# Designing a minibinder against a bacterial CBS domain-containing protein

The target is a CBS domain-containing protein from bacteria.

Target sequence: MRIAEVMTSDVAVVRPRDSVRHAAQRMDALNIGSLPVCDGKRLVGMITDRDITVRVTAAGLDPEGTEVSAAMSQDVRWCWADDDVEEVSELMGEAQVRRIPVINAEKRLVGVVSLGDLSTQHAPGTTETLEEVSTPSAPDRSGRGP

Starting binder: MPPLTPAEEARLEALIAFFIANGYLTADGWINFAKIAAAEDEDPELQAIIDDFFYLQYYYRRARRRRR

Computed backbone of the complex, before any changes:
Amino acid sequence: MRIAEVMTSDVAVVRPRDSVRHAAQRMDALNIGSLPVCDGKRLVGMITDRDITVRVTAAGLDPEGTEVSAAMSQDVRWCWADDDVEEVSELMGEAQVRRIPVINAEKRLVGVVSLGDLSTQHAPGTTETLEEVSTPSAPDRSGRGP
Amino acid sequence: MPPLTPAEEARLEALIAFFIANGYLTADGWINFAKIAAAEDEDPELQAIIDDFFYLQYYYRRARRRRR
């Protein structure tokens, strides 16, 4: 089974020059902890609720006056749209990420996949390994920056 | 899809080392997409090199899957 078959293809994104406040409002409205950051069709990063907490709130910065590009995670774990679901599930568990961007061979963002997407798809005859991957208390680490 | 030739594998290894040295890729496989985008905007030769990395990386993963 391929990532393209289970991914969310109608992807909510933010732009590098959007305010951090806007990104946080999108996360709240969509009930998600991370968003891809795109400059046009190019993926340039991910911004997470942890990024906002640590790099904006803890730094005493104004979320309205801080751009997404200043706070976002620049080092990004990603997968290909035609990657195998089981391989990506393993990768996400090892990297401790809950959502990762999906790109095509031309490096364009075509979707996002979450552990929830993979867990729902892999439910028949549930194994103990699947339960470990789906631990609900795991923090969202979709990106990793300095 | 045929496996990478030895020359293509050597090229991919050199590109990985180049990516790590320039901060485009971490040792554990994370990509700095913003840095790649800036490099592509500044230098068309870097654009070609970066495209070559993604092409070979894509086909390397597919070739490994086919061995199974």

All structures and effects here are computed, not measured, with each effect coming from a comparison of predicted interfaces.

## Step 1

Q: What happens when the binder takes F33Y in helix 2 and R61K in helix 3?

A: Predicted binding is much weaker, and the variant cannot be placed reliably. In the parent sequence, F33 rests among the target's L43, V44, V76, W78 and I103, while R61 lies against target W80 and pairs with D83. A hydroxyl may be unwelcome in that nonpolar patch, and lysine lacks arginine's flat guanidinium group. Either could be responsible.

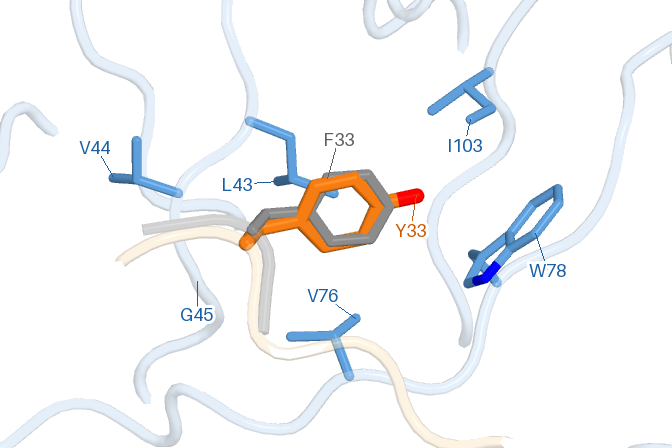
F33Y near target L43, V44, V76, W78 and I103, with the old side chain gray, the new one orange and the target's residues blue. Throughout, dashed lines are the polar contacts of just the one model drawn; a bond that most other predictions lack is treated as absent in the text.

## Step 2

Q: How does the binder fare with D28Y, in the loop before helix 2, and F33V?

A: The predicted effect is negative, with no dependable binding mode. Tyrosine cannot keep D28's salt bridge to target R144. Valine is hydrophobic but probably too short to fill the space occupied by F33's ring.

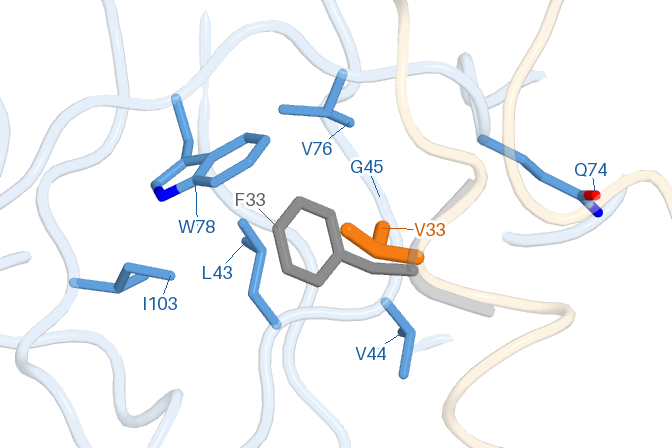
F33V beside target L43, V44, V76, W78 and I103.

## Step 3

Q: What about G29D in the same loop, with Y58F in helix 3?

A: The calculation disfavors this pair and leaves its position uncertain. G29 forms a backbone hydrogen bond to target R77, in a loop whose shape may depend on glycine's flexibility. Y58 contacts target W80, D82 and A105, and phenylalanine lacks the hydroxyl for its hydrogen bond to D82.

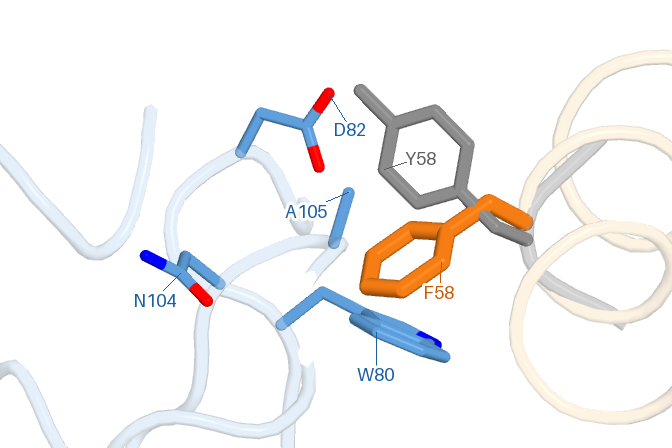
Y58F near target W80, D82 and A105, with the variant laid onto the earlier design's pose.

## Step 4

Q: What follows from F33G and E40K, both in helix 2?

A: They are predicted to diminish binding sharply, and no clear placement emerges. Glycine removes the ring that covers the target's hydrophobic patch and tends to destabilize helices. E40 forms salt bridges with target R42 and K107, so lysine would presumably turn attraction into repulsion.

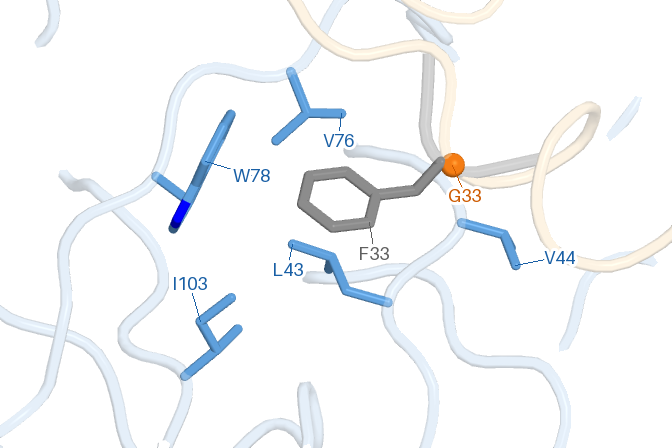
F33G with target L43, V44, V76, W78 and I103.

## Step 5

Q: What does the loop mutation I31T do alone?

A: Predicted binding is stronger, and T31 enters the parent sequence. The backbone hydrogen bond with target V76 survives. Where isoleucine simply leans on target W78, threonine hydrogen-bonds to it, suggesting that a small, branched, polar side chain suits this spot. Elsewhere, binder Q57 gains a hydrogen bond to target W80, while R61 loses contact with that ring.

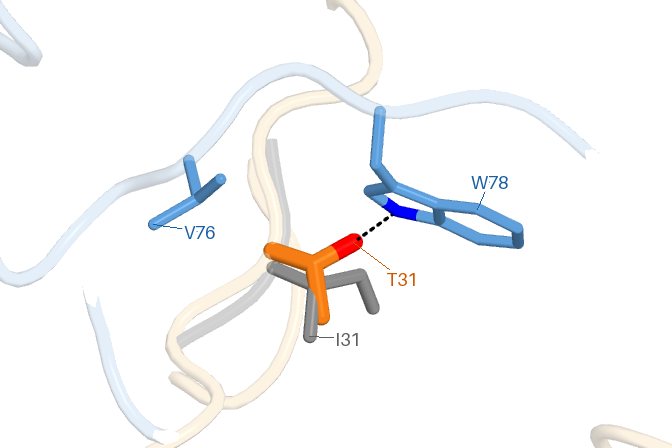
I31T next to target V76 and W78.

## Step 6

Q: How does F54E, in helix 3, affect the binder?

A: The predicted effect is strongly negative, and the complex has no trustworthy pose. F54 nestles against target W78, W80 and K107. Glutamate could in principle pair with the lysine, but losing an aromatic ring and putting a charge beside the tryptophans apparently costs far more.

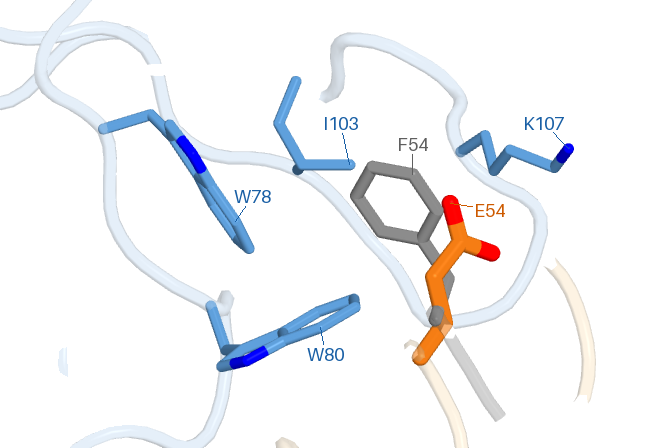
F54E among target W78, W80, I103 and K107.

## Step 7

Q: And if the binder takes F54L together with E40I?

A: Predicted binding is greatly reduced. L54 still reaches target W78, W80 and K107, but I40 gives up the salt bridges to target R42 and K107. New contacts from binder N32 and A34 to target Q74 do not compensate. The cause could be the missing charge, a poorer fit of leucine against the tryptophans, or both.

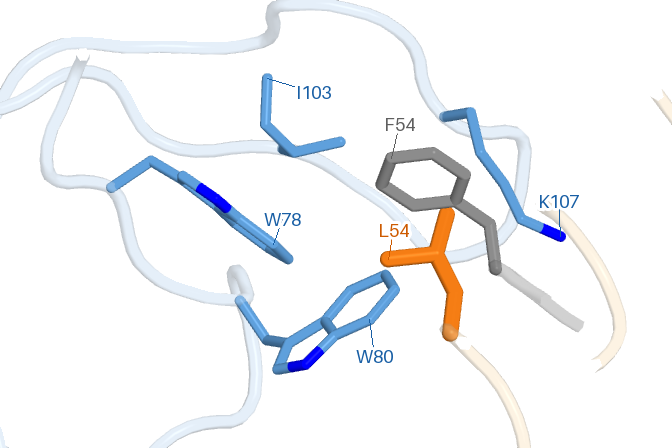
F54L facing target W78, W80, I103 and K107.

## Step 8

Q: What comes of Q57D and R65A, both in helix 3?

A: The calculation favors the pair, and both are carried forward. D57 keeps the hydrogen bond to target W80, and binder R61 settles back against that ring. R65 had bonded to target D82 and D83 but also sat near the positive R2, whereas alanine only grazes target D84 and E87. Relief of that repulsion may help, as may the shorter side chain at 57. The gain comes even though binder E40 loses its bridge to target R42.

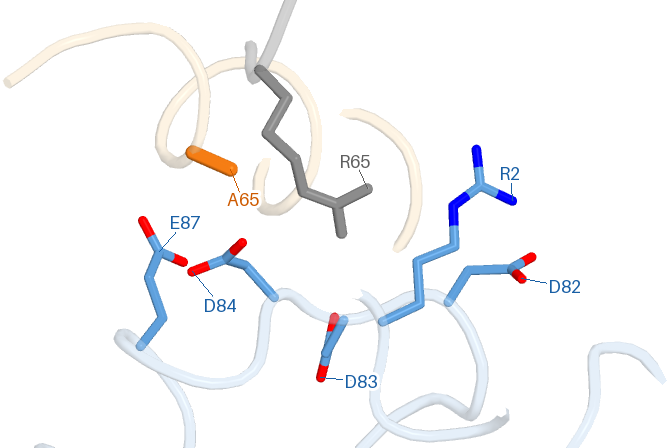
R65A near target R2, D82, D83, D84 and E87.

## Step 9

Q: What is the effect of R61L alone?

A: Predicted binding is weaker. Arginine both lies against target W80 and forms a salt bridge with D83, while leucine makes only glancing contact with W80, D83 and E87. Binder R62 also loses its bridge to D83. A long, positive side chain seems better suited to this meeting of aromatic and acidic surfaces.

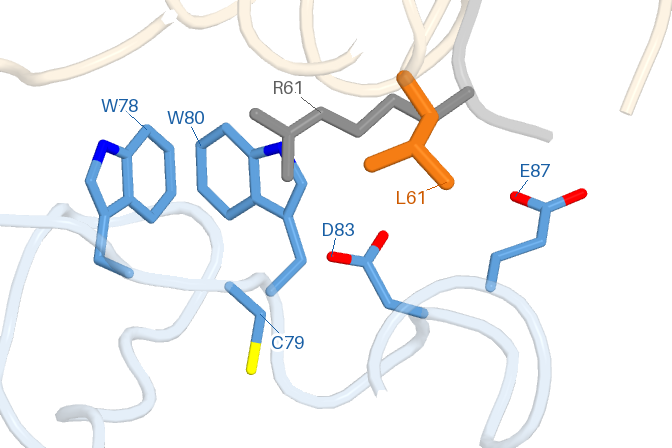
R61L beside target W80, D83 and E87.

## Step 10

Q: What do I16V in helix 1 and A37N in helix 2 bring?

A: They are predicted to boost binding, and both join the parent sequence. N37 keeps alanine's contact with target R42 and adds a hydrogen bond to the backbone of target L43, although binder F33 slips away from V44. Position 16 stays off the interface. The new bond is the likelier explanation, but an indirect effect of V16 cannot be excluded.

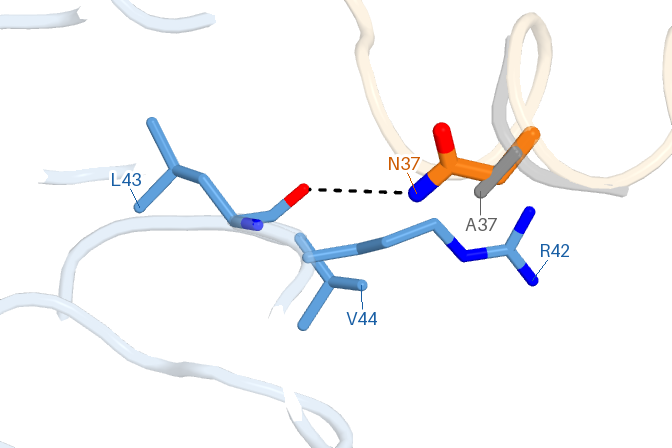
A37N alongside target R42, L43 and V44.

## Step 11

Q: What if T31I and D57Q restore the starting residues at these positions?

A: Predicted binding is far weaker. I31 retains the backbone bond to target V76 but loses the hydrogen bond to W78. Q57 no longer holds target W80, and binder R61 ends up near the like-charged target R77. This fits step 5 and suggests that hydrogen bonds to the tryptophans matter, without showing how much each contributes.

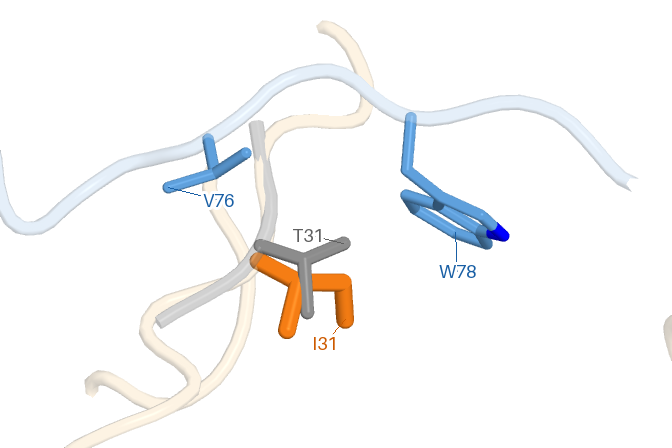
T31I by target V76 and W78.

## Step 12

Q: How do W30F in the loop and N37Q in helix 2 play out?

A: The predicted effect is negative. F30 still covers target D75, V76, R77 and A95, but the smaller ring misses V97. Q37 stays against target R42 yet loses the bond to L43's backbone, perhaps because its amide sits too far out. Binder E40 regains its bridge to R42, while R61 again approaches target R77.

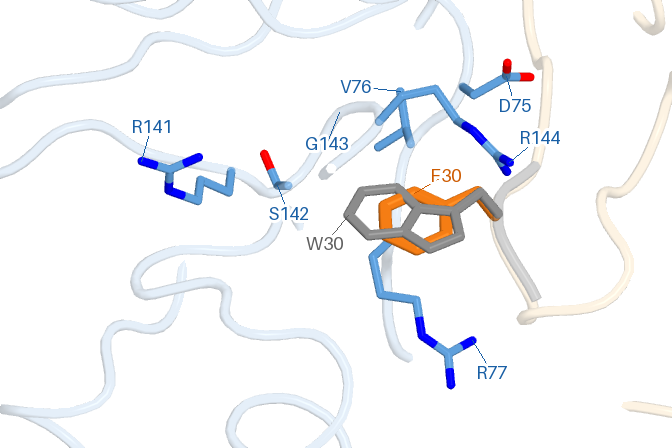
W30F near target D75, V76, R77 and R144.

## Step 13

Q: What happens with N37A and D41A in helix 2?

A: The calculation disfavors them. A37 loses the hydrogen bond to target L43 and only brushes R42, and A41 gives up aspartate's salt bridge to R42. Binder E40 pairs with that arginine instead, which is apparently not enough, and R61 once more sits near target R77.

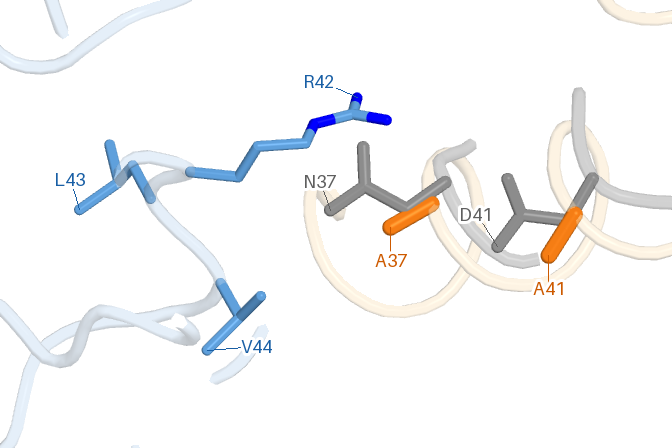
N37A and D41A opposite target R42, L43 and V44.

## Step 14

Q: What about D41E in helix 2 with A65L in helix 3?

A: Predicted binding is reduced. E41 keeps the charge but loses the salt bridge to target R42, suggesting that length matters here. L65 presses against target D84 and E87, acidic partners that offer a hydrocarbon side chain little. The design falls behind despite new bridges from binder E40 to target R42 and binder R64 to target E87.

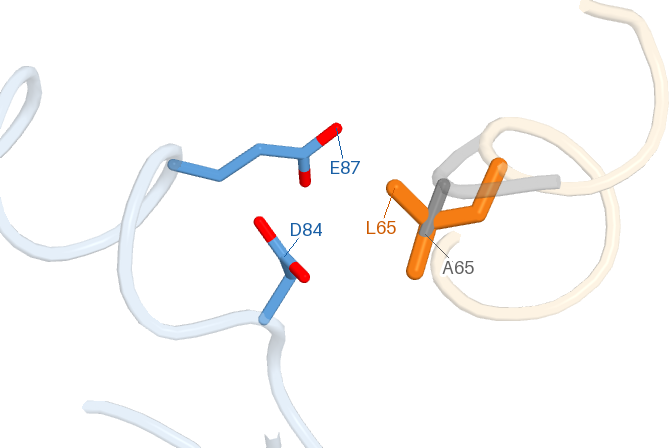
A65L against target D84 and E87.

## Step 15

Q: What results from M1S, L25M, Q47A and R62K together?

A: The predicted effect is positive, and all four are kept. Position 1 at the terminus, 25 in a loop and 47 in helix 3 have no lasting contact with the target. R62, also in helix 3, had bonded to target D82's backbone and paired with D83, whereas lysine only skims D82. The backbone hydrogen bond to target R77 shifts from binder G29 to D28. These contacts do not explain the gain.

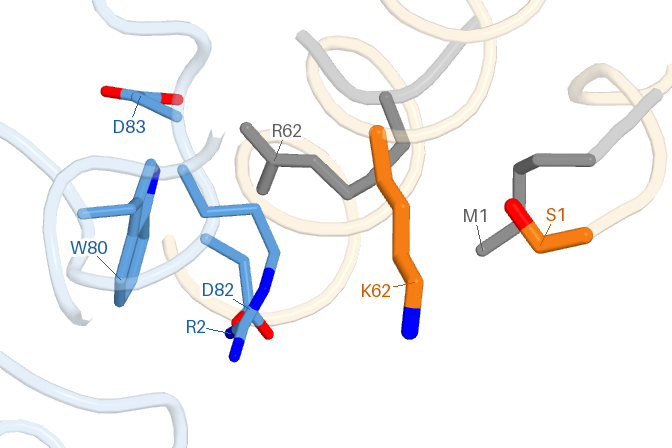
R62K and M1S, with target R2, W80, D82 and D83.

## Step 16

Q: What do Y24F in the loop and I36V in helix 2 do?

A: Predicted binding is essentially unchanged, and the parent sequence stays. Neither position engages the target before or after. Binder G29 regains its bond to target R77, and F33 replaces A34 against target V44, with no evident net effect.

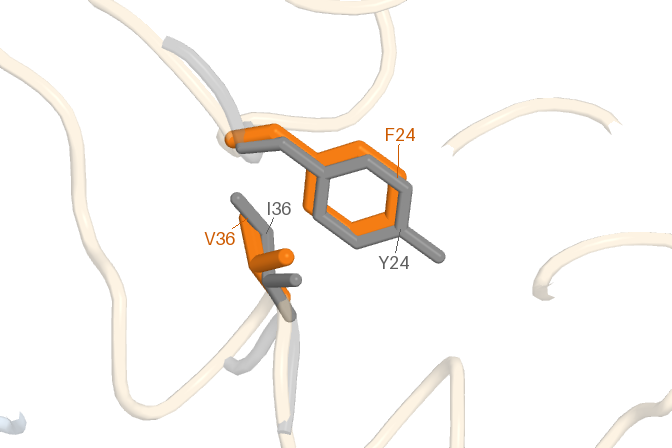
Y24F and I36V, with no target residue close enough to be drawn.

## Step 17

Q: How does the binder respond to A17R in helix 1 and D52E in helix 3?

A: The predicted effect is about neutral, and neither is retained. Both positions remain clear of the target, which probably explains why even an added charge makes so little difference.

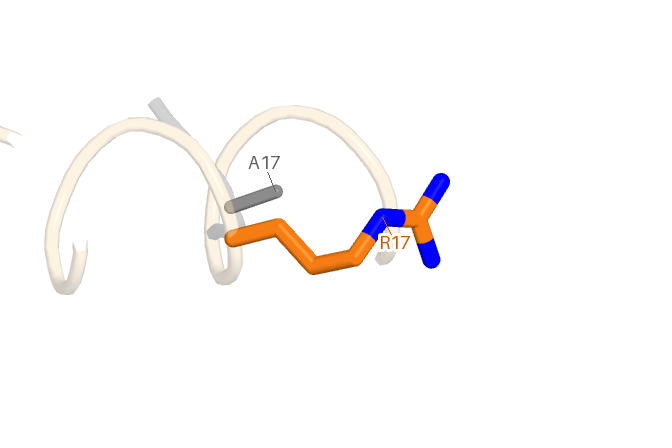
A17R, with no target residue near enough to show.

## The final design and what the target wants

The best design is the one from step 15, carrying M1S, I16V, L25M, I31T, A37N, Q47A, Q57D, R62K and R65A. Its interface is modelled with confidence, and its predicted binding is far stronger than that of the starting binder.

Final binder: SPPLTPAEEARLEALVAFFIANGYMTADGWTNFAKINAAEDEDPELAAIIDDFFYLDYYYRKARARRR

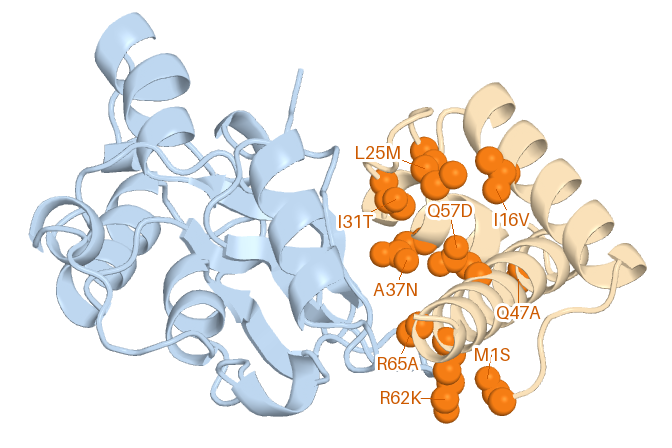
The final complex, with the target pale blue, the binder pale orange and side chains that differ from the start as orange spheres.

The predictions favor aromatic side chains over the target's exposed hydrophobic surface. Binder W30 spans target D75 to R77, A95 and V97, F33 meets L43, W78 and I103, F54 sits against W78 and W80, and Y58 contacts W80 while hydrogen-bonding to D82. Every variant that replaces one of these rings fares worse, although only F54E does so without another mutation.

Around them, the calculation prefers short polar side chains: binder T31 bonding to target W78, D57 to W80 and N37 to L43's backbone. The evidence is cleanest for T31. Charges should complement the target, with binder D41 facing R42, E40 and D51 facing K107, and R61 lying on W80 while reaching D83. Binder R64 and R68 also pair with target E87, though neither is mutated here.

The predictions argue against a negative charge at binder position 54 and leucine at 61. Less directly, they argue against shrinking the aromatic residues, removing the acid at 40, lengthening 37 or 41, and placing a bulky residue at 65. Added contacts alone are no guarantee: the favored designs match the size and chemistry of each side chain to the target surface it meets.